User: What surface does this antibody Fv cover? The target is an XRE-family helix-turn-helix transcriptional regulator from Hyphomicrobiales, possibly just one domain of it.

Target: MLQANQIRAARALLNWSQSELVEKTGLSLTTVRRMEDEKIGPERSSAGNVATVTKVLEEAGILFLEAGHAIEGGPGVRMVK

Starting design: VH: EVQLQESGPSLVKPSQTLSLTCSVTGDSVSSNDWSWIRKFPGNKLEYMGYIGVTLKTYYHPSLKSRISITRDTSKNQYYLQLNSVTTEDTATYYCASHDLDVWGAGTTVTVSS VL: DIVLTQSPATLSVTPGDSVSLSCRASQSVGWALHWYQQKSHESPRLLIKYADILLSGIPSRFSGSGSGTDFTLSINSVETEDFGMYFCQQDGSKPWTFGGGTKLEIK

Backbone model:
């Protein structure tokens, strides 16, 4: 499941503001903020909105990782746990 | 701290245009999505619409032909315009942040001859 | 349009009672159901977002539960400041709608 901190990190890698994610996804700023909120997160968003954000970030070059996966790619960051 | 305050006429005649202002302090009007909500006599709430950071708007379908929400960054305000009002538009009007966690105090508008 | 039906319309209680307020959606709204309190001459106040997330500054006697179509706001040991109107609101599907409200009043 995509997590709020992964969306924030993806934006940082792309050097995008929340407003740029809003423009690219067509979602409201409130929707983007809710997905990035650590208490709400994408798990409380509609599957369609999560898919839209995921697709936009992946099309921009982000590779989302599951915990513990080793994967080839460019420079990135991940949490130890 | 974000604060919102509605202003405008308390009385509007039928067929006229209702124009309300929401003054925003503690945040830039261009940095958030902003909403208008109204409460009819009898405690019925209606979400009227919002203006987003990109200037895209959403309007309730029943109002779509009559409503306009705009903003002015230089004054740090956003506006409601509702055309061709009838007595059914008598309500208390609130501005609010899009996620509805910050509300203005409300302004009561009566539509009457 | 998703209709939110709140019941009961009026709930008369004595301070100290525990109560539950119901909100039922005509179609699933997932988790996108929020609870507001409105006292006389005041603006609505958000209490609970996303069915069960209590806002900062709201007393812990308030709690929410449910998902999909059936939602409950619970108040454990009602206090005198709790009397007023309670509304549910959904933003899972446009147009966004409010319930008709439950009036919590002193018995």
């Amino acid at each position: 499941m995509l997590q709020a901190n992964q969306i924030r990190a993806a934006r940082a890698l792309l050097n995008w503001s929340q407003s740029e994610l809003v423009e690219k996804t067509g979602l409201s700023l409130t929707t983007v903020r809710r997905m990035e909120d650590e208490k709400i997160g994408p798990e409380r968003s509609s599957a369609g909105n999560v898919a839209t954000v995921t697709k936009v970030l992946e099309e921009a070059g982000i590779l989302f990782l599951e915990a513990g996966h080793a994967i080839e790619g460019g420079p990135g960051v991940r949490m130890v746990k | 701290e974000v604060q919102l305050q509605e202003s405008g006429p308390s009385l509007v005649k039928p067929s006229q245009t209702l124009s309300l202002t929401c003054s925003v302090t503690g945040d830039s009007v261009s940095s958030n999505d902003w909403s208008w909500i109204r409460k009819f006599p009898g405690n019925k709430l209606e979400y009227m619409g919002y203006i987003g950071v990109t200037l895209k708007t959403y309007y309730h379908p029943s109002l779509k032909s009559r409503i306009s929400i705009t903003r002015d960054t230089s004054k740090n305000q956003y506006y409601l315009q509702l055309n061709s009002v009838t007595t059914e538009d008598t309500a208390t009007y609130y501005c609010a942040s899009h996620d509805l966690d910050v509300w203005g105090a409300g302004t009561t508008v009566t539509v009457s001859s | 349009d998703i209709v939110l039906t709140q019941s009961p319309a009026t709930l008369s209680v004595t301070p100290g009672d525990s109560v539950s307020l119901s909100c039922r959606a005509s179609q699933s709204v997932g988790w996108a159901l929020h609870w507001y309190q409105q006292k006389s001459h005041e603006s609505p106040r958000l209490l609970i977002k996303y069915a069960d997330i209590l806002l900062s500054g709201i007393p812990s006697r308030f709690s929410g539960s449910g998902s999909g179509t059936d939602f409950t706001l619970s108040i454990n040991s009602v206090e005198t400041e709790d009397f007023g109107m309670y509304f549910c609101q959904q933003d899972g599907s446009k147009p966004w709608t409010f319930g008709g409200g439950t009036k919590l009043e002193i018995k």

Reply: It covers a patch of helices and loops. The heavy chain lies over target Leu29, Thr30 and Arg33, and the light chain over target Arg34, Ile40 and Arg44. Numbering runs sequentially along each chain, without an antibody scheme. Every structure and binding effect here comes from computation, not experiment.

User: Is heavy-chain S31G with light-chain D52E and D91R something I'd regret ordering?

Reply: Probably; predicted binding gets far worse, and no reliable pose emerges. In the starting design, heavy-chain Ser31 hydrogen-bonds through its backbone to target Arg33, while light-chain Asp52 and Asp91 form salt bridges with target Arg44 and Arg34, respectively. Arginine facing arginine plausibly causes repulsion, though the replacements aren't separated.

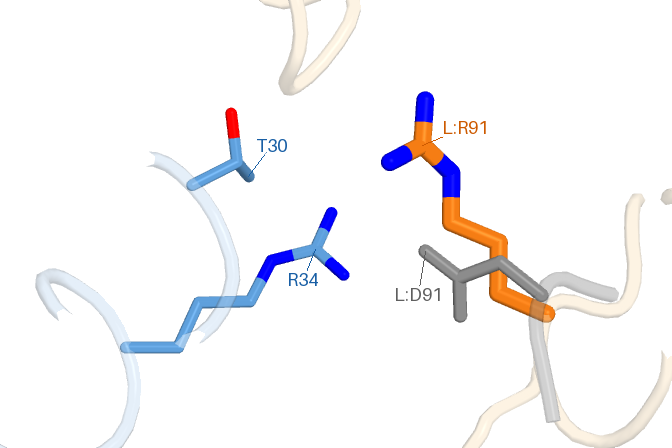
Light-chain D91R overlaid on the earlier pose, with the old side chain gray, the new one orange, and target Thr30 and Arg34 blue. Dashes in these pictures mark polar contacts in a single prediction; the text follows the consensus of the predictions, so the two can differ.

User: Would light-chain D91S alone be expected to bind less well than the current lead?

Reply: Yes, weaker binding is predicted, so the starting design stays. The variant's placement is uncertain, but neutral serine cannot keep the salt bridge to target Arg34, which likely explains the loss.

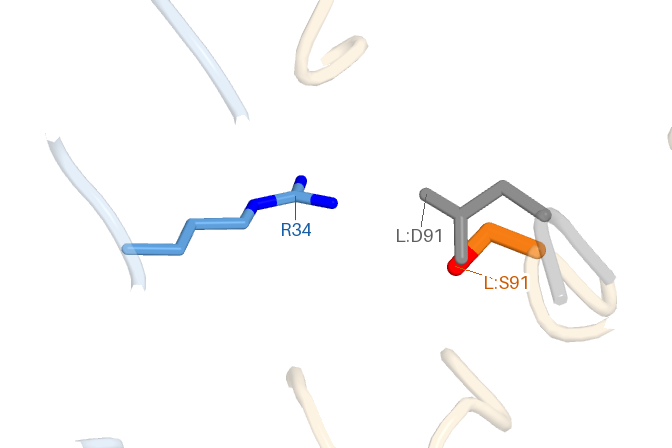
Light-chain D91S beside target Arg34.

User: Would heavy-chain D101E be preferred for engaging the target?

Reply: Yes, it is predicted to bind better and becomes the current lead. Neither acid contacts the target consistently. Heavy-chain Tyr50 newly rests against target Ser28, so the benefit may be indirect.

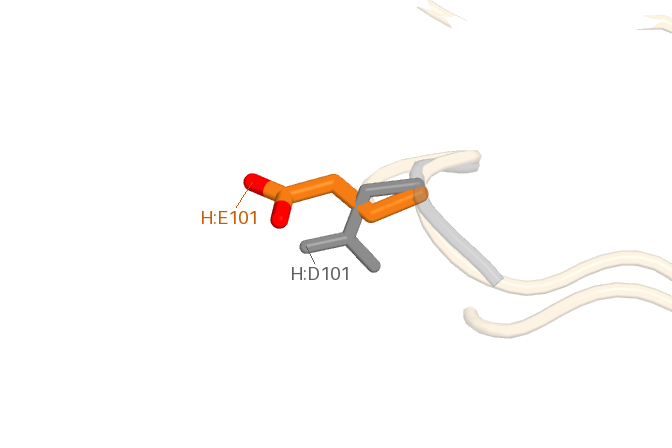
Heavy-chain D101E, with no target residue nearby.

User: Suppose someone swaps in heavy-chain N32G with light-chain K49N and Y50G. Is that an upgrade?

Reply: No, a large predicted downgrade, without a dependable pose. In the current lead, heavy-chain Asn32 hydrogen-bonds to target Arg33, and light-chain Lys49 touches target Ile40. Light-chain Tyr50 lies against target Arg34, Ile40 and Arg44, hydrogen-bonding to the arginines. Trimming all these side chains probably removes too much interface.

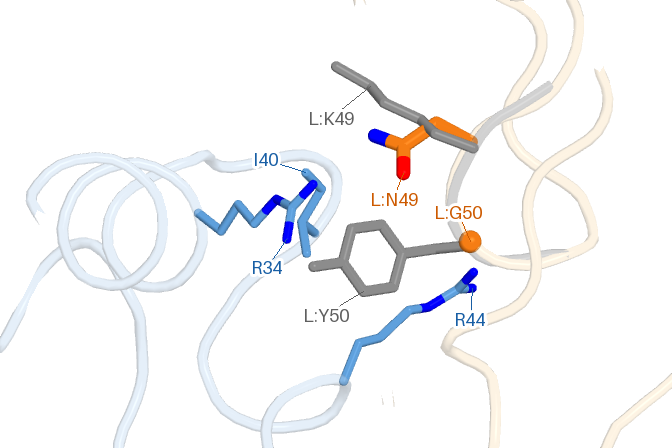
Light-chain Y50G and K49N overlaid on the earlier pose, near target Arg34, Ile40 and Arg44.

User: Would binding be better or worse after heavy-chain L55G and L100G with light-chain S93D?

Reply: Neither; it is expected to be similar, and the current lead stays. None of these positions engages the target steadily, before or after. Heavy-chain Lys56 loses a hydrogen bond to the backbone of target Gly26, at no evident net cost.

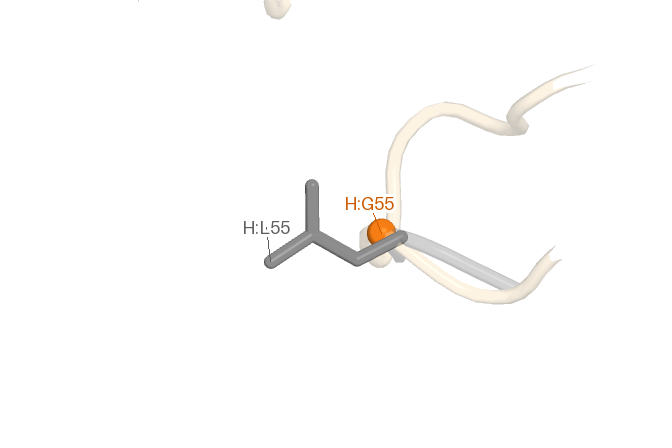
Heavy-chain L55G, with no target residue in range.

User: What does combining heavy-chain S31T and Y50M with light-chain D91S do to binding?

Reply: It greatly weakens predicted binding and leaves the pose unresolved. Light-chain Ser91 again cannot form the salt bridge to target Arg34. Replacing heavy-chain Tyr50, which meets target Ser28, or heavy-chain Ser31, now only grazing target Leu29 and Arg33, may add to the damage.

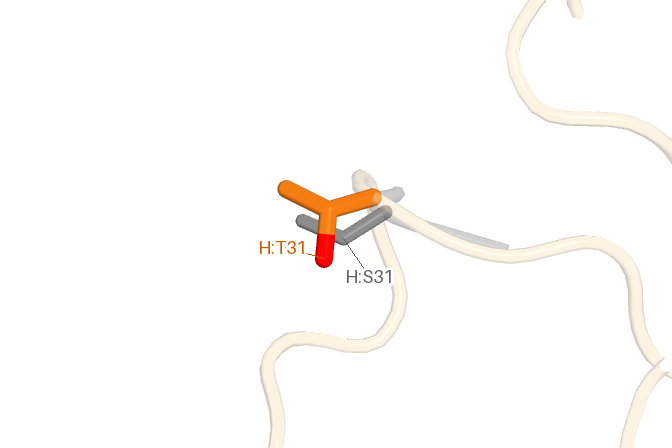
Heavy-chain S31T, with no target residue close by.

User: Would I regret ordering heavy-chain H98D?

Reply: Probably; computed binding gets far worse. The histidine sits against target Thr30, and losing that packing may matter, but the variant has no trustworthy pose to show why.

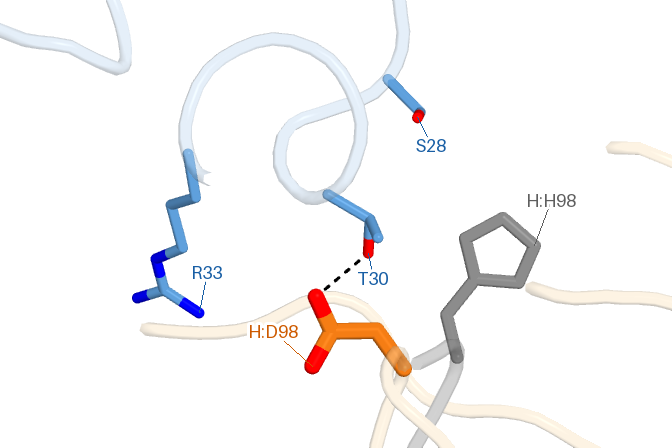
Heavy-chain H98D near target Ser28, Thr30 and Arg33.

User: Is weaker binding predicted for heavy-chain H98D together with light-chain V29I and Y50E?

Reply: No, better binding is predicted, and all three enter the current lead. Light-chain Glu50 turns tyrosine's hydrogen bond with target Arg34 into a salt bridge, keeping the contact with target Ile40 and the backbone bond to target Arg44. Heavy-chain Asp98 hydrogen-bonds to target Thr30 and pairs with target Arg33. Light-chain position 29 stays off the interface.

Elsewhere, light-chain His34 bonds to target Arg34, light-chain Lys49 pairs with target Asp37, and heavy-chain Val53 meets target Ser19. Heavy-chain Asp33 loses its bonds to target Thr30, and heavy-chain Tyr50 leaves target Ser28. Acids plausibly suit these arginines, but since H98D alone fares badly, its effect seems to depend on its companions.

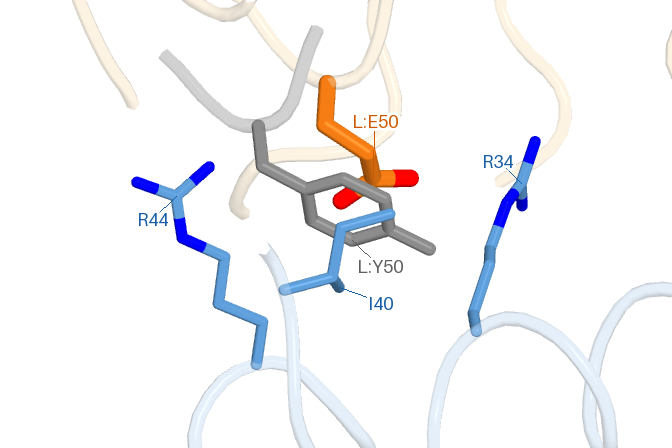
Light-chain Y50E among target Arg34, Ile40 and Arg44.

User: Would heavy-chain K56R with light-chain G92F and W96N be preferred over the current lead?

Reply: Yes, modelled binding is better, and all three carry forward. Where lysine only brushes target Gly26, heavy-chain Arg56 lies against it and hydrogen-bonds to its backbone, a job guanidinium does well. Neither light-chain position makes steady contact, though either could help indirectly. The gain comes despite heavy-chain Asp98 losing its bonds to target Thr30 and Arg33, and light-chain Glu50 losing its packing against target Arg34.

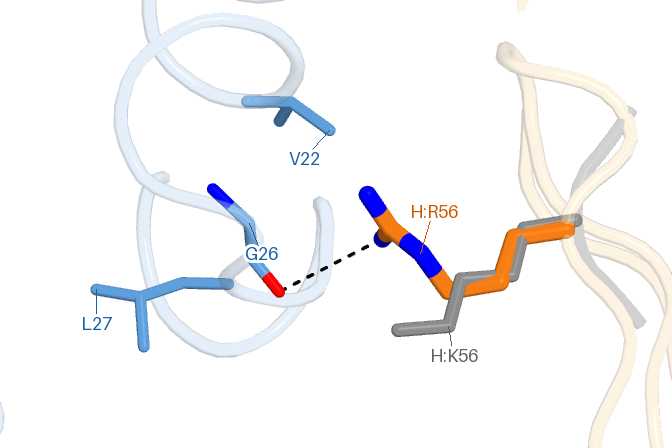
Heavy-chain K56R near target Val22, Gly26 and Leu27.

User: Suppose heavy-chain R56K goes in with light-chain A32I and E50Y. An upgrade?

Reply: No, a steep predicted downgrade, with no settled pose. The reversals remove the arginine that bonds to target Gly26 and the acid that pairs with target Arg34. Light-chain Ala32 has no steady contact, but a bulkier isoleucine might crowd its neighbours.

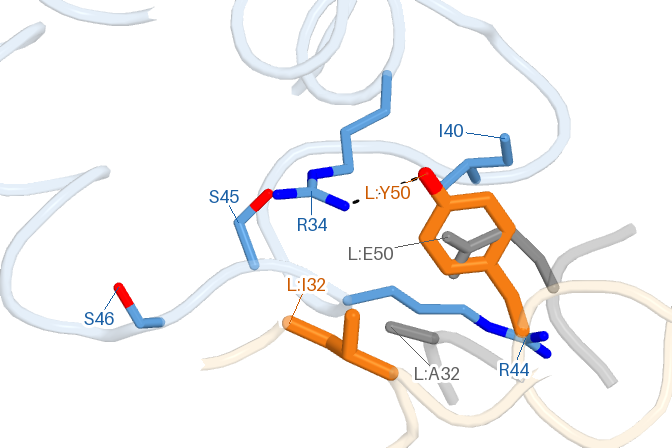
Light-chain E50Y and A32I near target Arg34, Ile40, Arg44 and Ser46.

User: Is binding better or worse after light-chain D52W?

Reply: Far worse, according to the prediction. Aspartate forms a salt bridge with target Arg44, whereas tryptophan finds no lasting contact. As the only replacement, it suggests that this charge pair matters greatly.

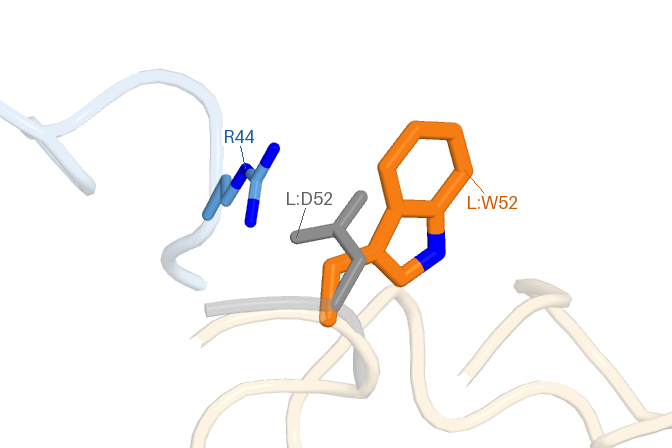
Light-chain D52W beside target Arg44.

User: What do heavy-chain S31G and D98N with light-chain D91E do?

Reply: They weaken predicted binding. Light-chain Glu91 keeps the salt bridge to target Arg34, but light-chain His34 loses its bond there, perhaps because the longer acid shifts the arginine. Yet heavy-chain Asn98 and Asp33 gain hydrogen bonds to target Thr30, the latter also meeting target Leu29, while heavy-chain position 31 stays marginal. The contacts don't fully explain the decline.

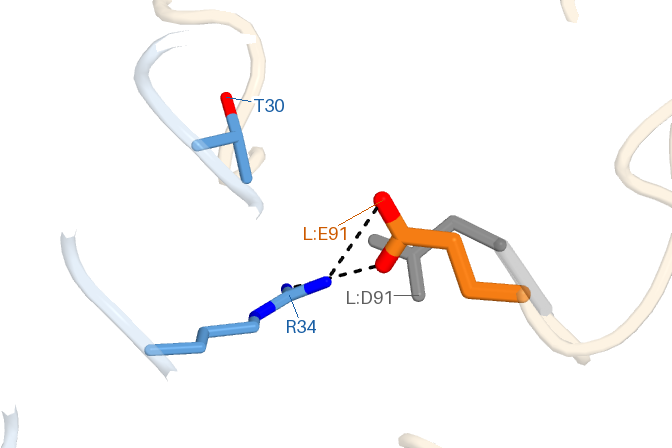
Light-chain D91E near target Thr30 and Arg34.

User: Is heavy-chain D33F and V53N plus light-chain E50Q an order I'd regret?

Reply: Probably; expected binding drops sharply, and the variant can't be placed reliably. In the current lead, heavy-chain Asp33 bonds to the backbone of target Leu29, heavy-chain Val53 nestles against target Ser19 and Val22, and light-chain Glu50 pairs with target Arg34. Each replacement changes the chemistry behind its contact, so any could contribute.

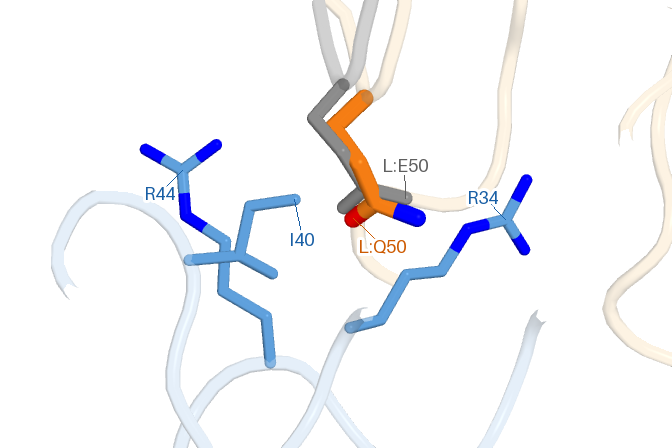
Light-chain E50Q among target Arg34, Ile40 and Arg44.

User: Would the variant with heavy-chain S31W, N32D and V53Y be expected to bind less well?

Reply: Yes, much weaker binding is predicted, with the pose in doubt. Large aromatics may not fit where serine skims target Leu29 and valine meets target Ser19 and Val22. Aspartate replaces the asparagine bonded to target Arg33, but its own effect is hidden by the others.

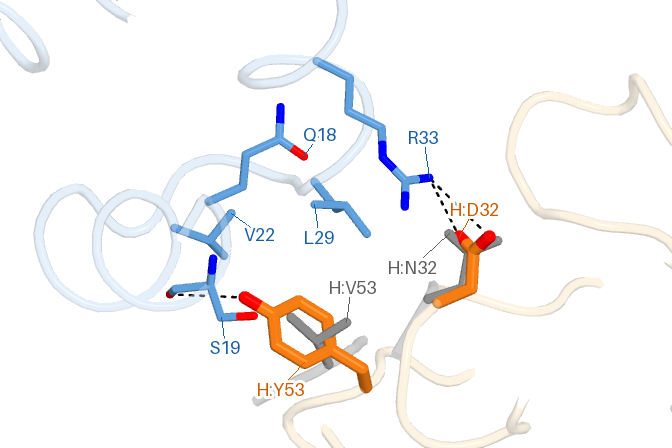
Heavy-chain V53Y and N32D near target Ser19, Val22, Leu29 and Arg33.

User: Would heavy-chain S31N with light-chain A32G and S93T be preferred?

Reply: Yes, it is predicted to bind better and becomes the current lead. Heavy-chain position 31 still only grazes target Leu29 and Arg33, and neither light-chain position gains a steady contact. However, heavy-chain Asp33 now leans on target Leu29 and light-chain Phe92 on target Ser46, suggesting that the loops settle differently.

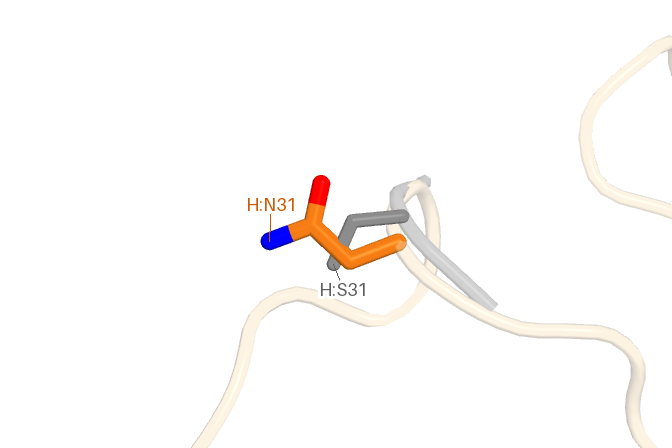
Heavy-chain S31N, with no target residue near enough to draw.

User: Suppose someone swaps in heavy-chain N31L and N32S with light-chain D91L. Is that an upgrade?

Reply: No, a large computed downgrade. Light-chain Leu91 gives up the salt bridge to target Arg34, and heavy-chain Ser32 loses the hydrogen bond to target Arg33; both losses plausibly matter. Heavy-chain position 31 remains peripheral. Light-chain His34 and Phe92 also lose their holds on target Arg34 and Ser46.

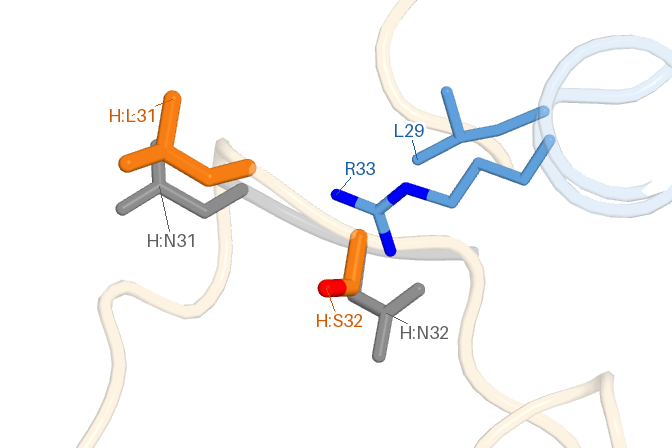
Heavy-chain N32S and N31L near target Leu29 and Arg33.

User: Would binding be better or worse after light-chain E50Y alone?

Reply: Worse, the prediction says. Tyrosine adds packing against target Arg34 and Arg44, but trades the salt bridge to the former for a hydrogen bond. Heavy-chain Asn31 and Asp33 gain bonds to target Arg33 and Thr30, while light-chain His34 releases target Arg34 and heavy-chain Val53 leaves target Val22. Charge appears worth more here than aromatic surface.

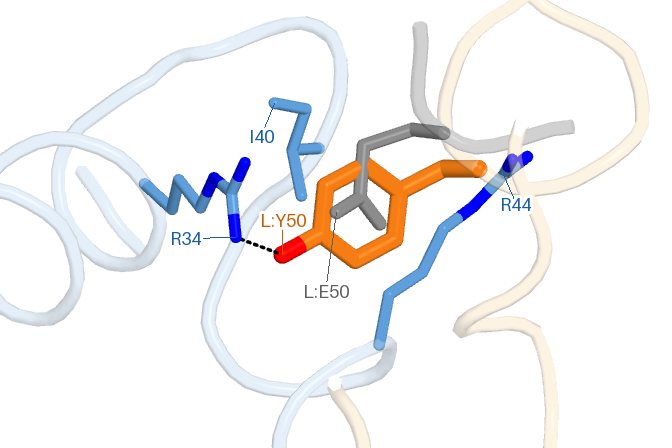
Light-chain E50Y among target Arg34, Ile40 and Arg44.

User: What does light-chain L54S do to binding?

Reply: Nothing notable; predicted binding holds steady, and the replacement isn't kept. Neither leucine nor serine engages the target consistently.

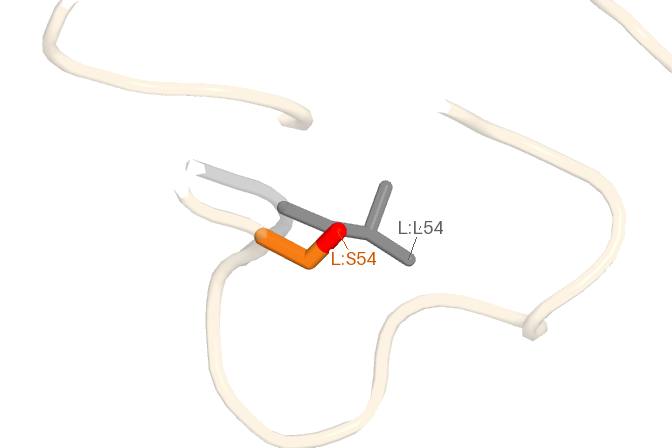
Light-chain L54S, with no target residue nearby.

User: Which design comes out best overall?

Reply: The one carrying heavy-chain S31N, K56R, H98D and D101E with light-chain V29I, A32G, Y50E, G92F, S93T and W96N. It is predicted to bind far better than the start, with moderate confidence in its interface.

Final design: VH: EVQLQESGPSLVKPSQTLSLTCSVTGDSVSNNDWSWIRKFPGNKLEYMGYIGVTLRTYYHPSLKSRISITRDTSKNQYYLQLNSVTTEDTATYYCASDDLEVWGAGTTVTVSS VL: DIVLTQSPATLSVTPGDSVSLSCRASQSIGWGLHWYQQKSHESPRLLIKEADILLSGIPSRFSGSGSGTDFTLSINSVETEDFGMYFCQQDFTKPNTFGGGTKLEIK

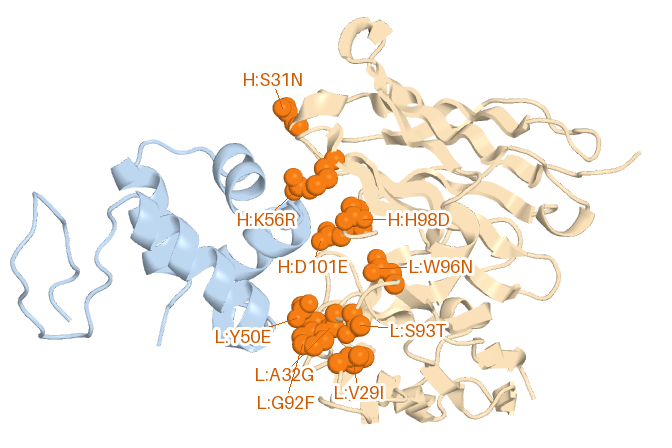
The whole final complex, with the target pale blue, the binder pale orange, and side chains that differ from the start as orange spheres.

User: What does this target want from a binder?

Reply: The predictions chiefly favor acids facing its arginines: light-chain Glu50 and Asp91 at target Arg34, supported by a hydrogen bond from light-chain His34, and light-chain Asp52 at target Arg44. Single replacements back each of those acids. Around them, light-chain Trp31 covers target Arg44, light-chain Ile53 meets target Lys39 and Ile40, and light-chain Phe92 meets target Ser46.

On the other side, the favored design relies largely on hydrogen bonds: heavy-chain Asn32 to target Arg33, heavy-chain Asp98 to target Thr30, heavy-chain Asp33 to the backbone of target Leu29, and heavy-chain Arg56 to the backbones of target Gly26 and Leu27. Compact heavy-chain Val53 and Thr54 fit against target Ser19, Val22 and Glu23. The evidence here is less direct, coming mostly from combined replacements.

The predictions argue against neutralizing or reversing the light-chain acids and, more tentatively, against shrinking heavy-chain Asn32 or adding large aromatics to the heavy-chain contact loops. They also favor judging replacements in context, since heavy-chain D101E helps without a steady contact, and heavy-chain H98D fares differently alone and in company.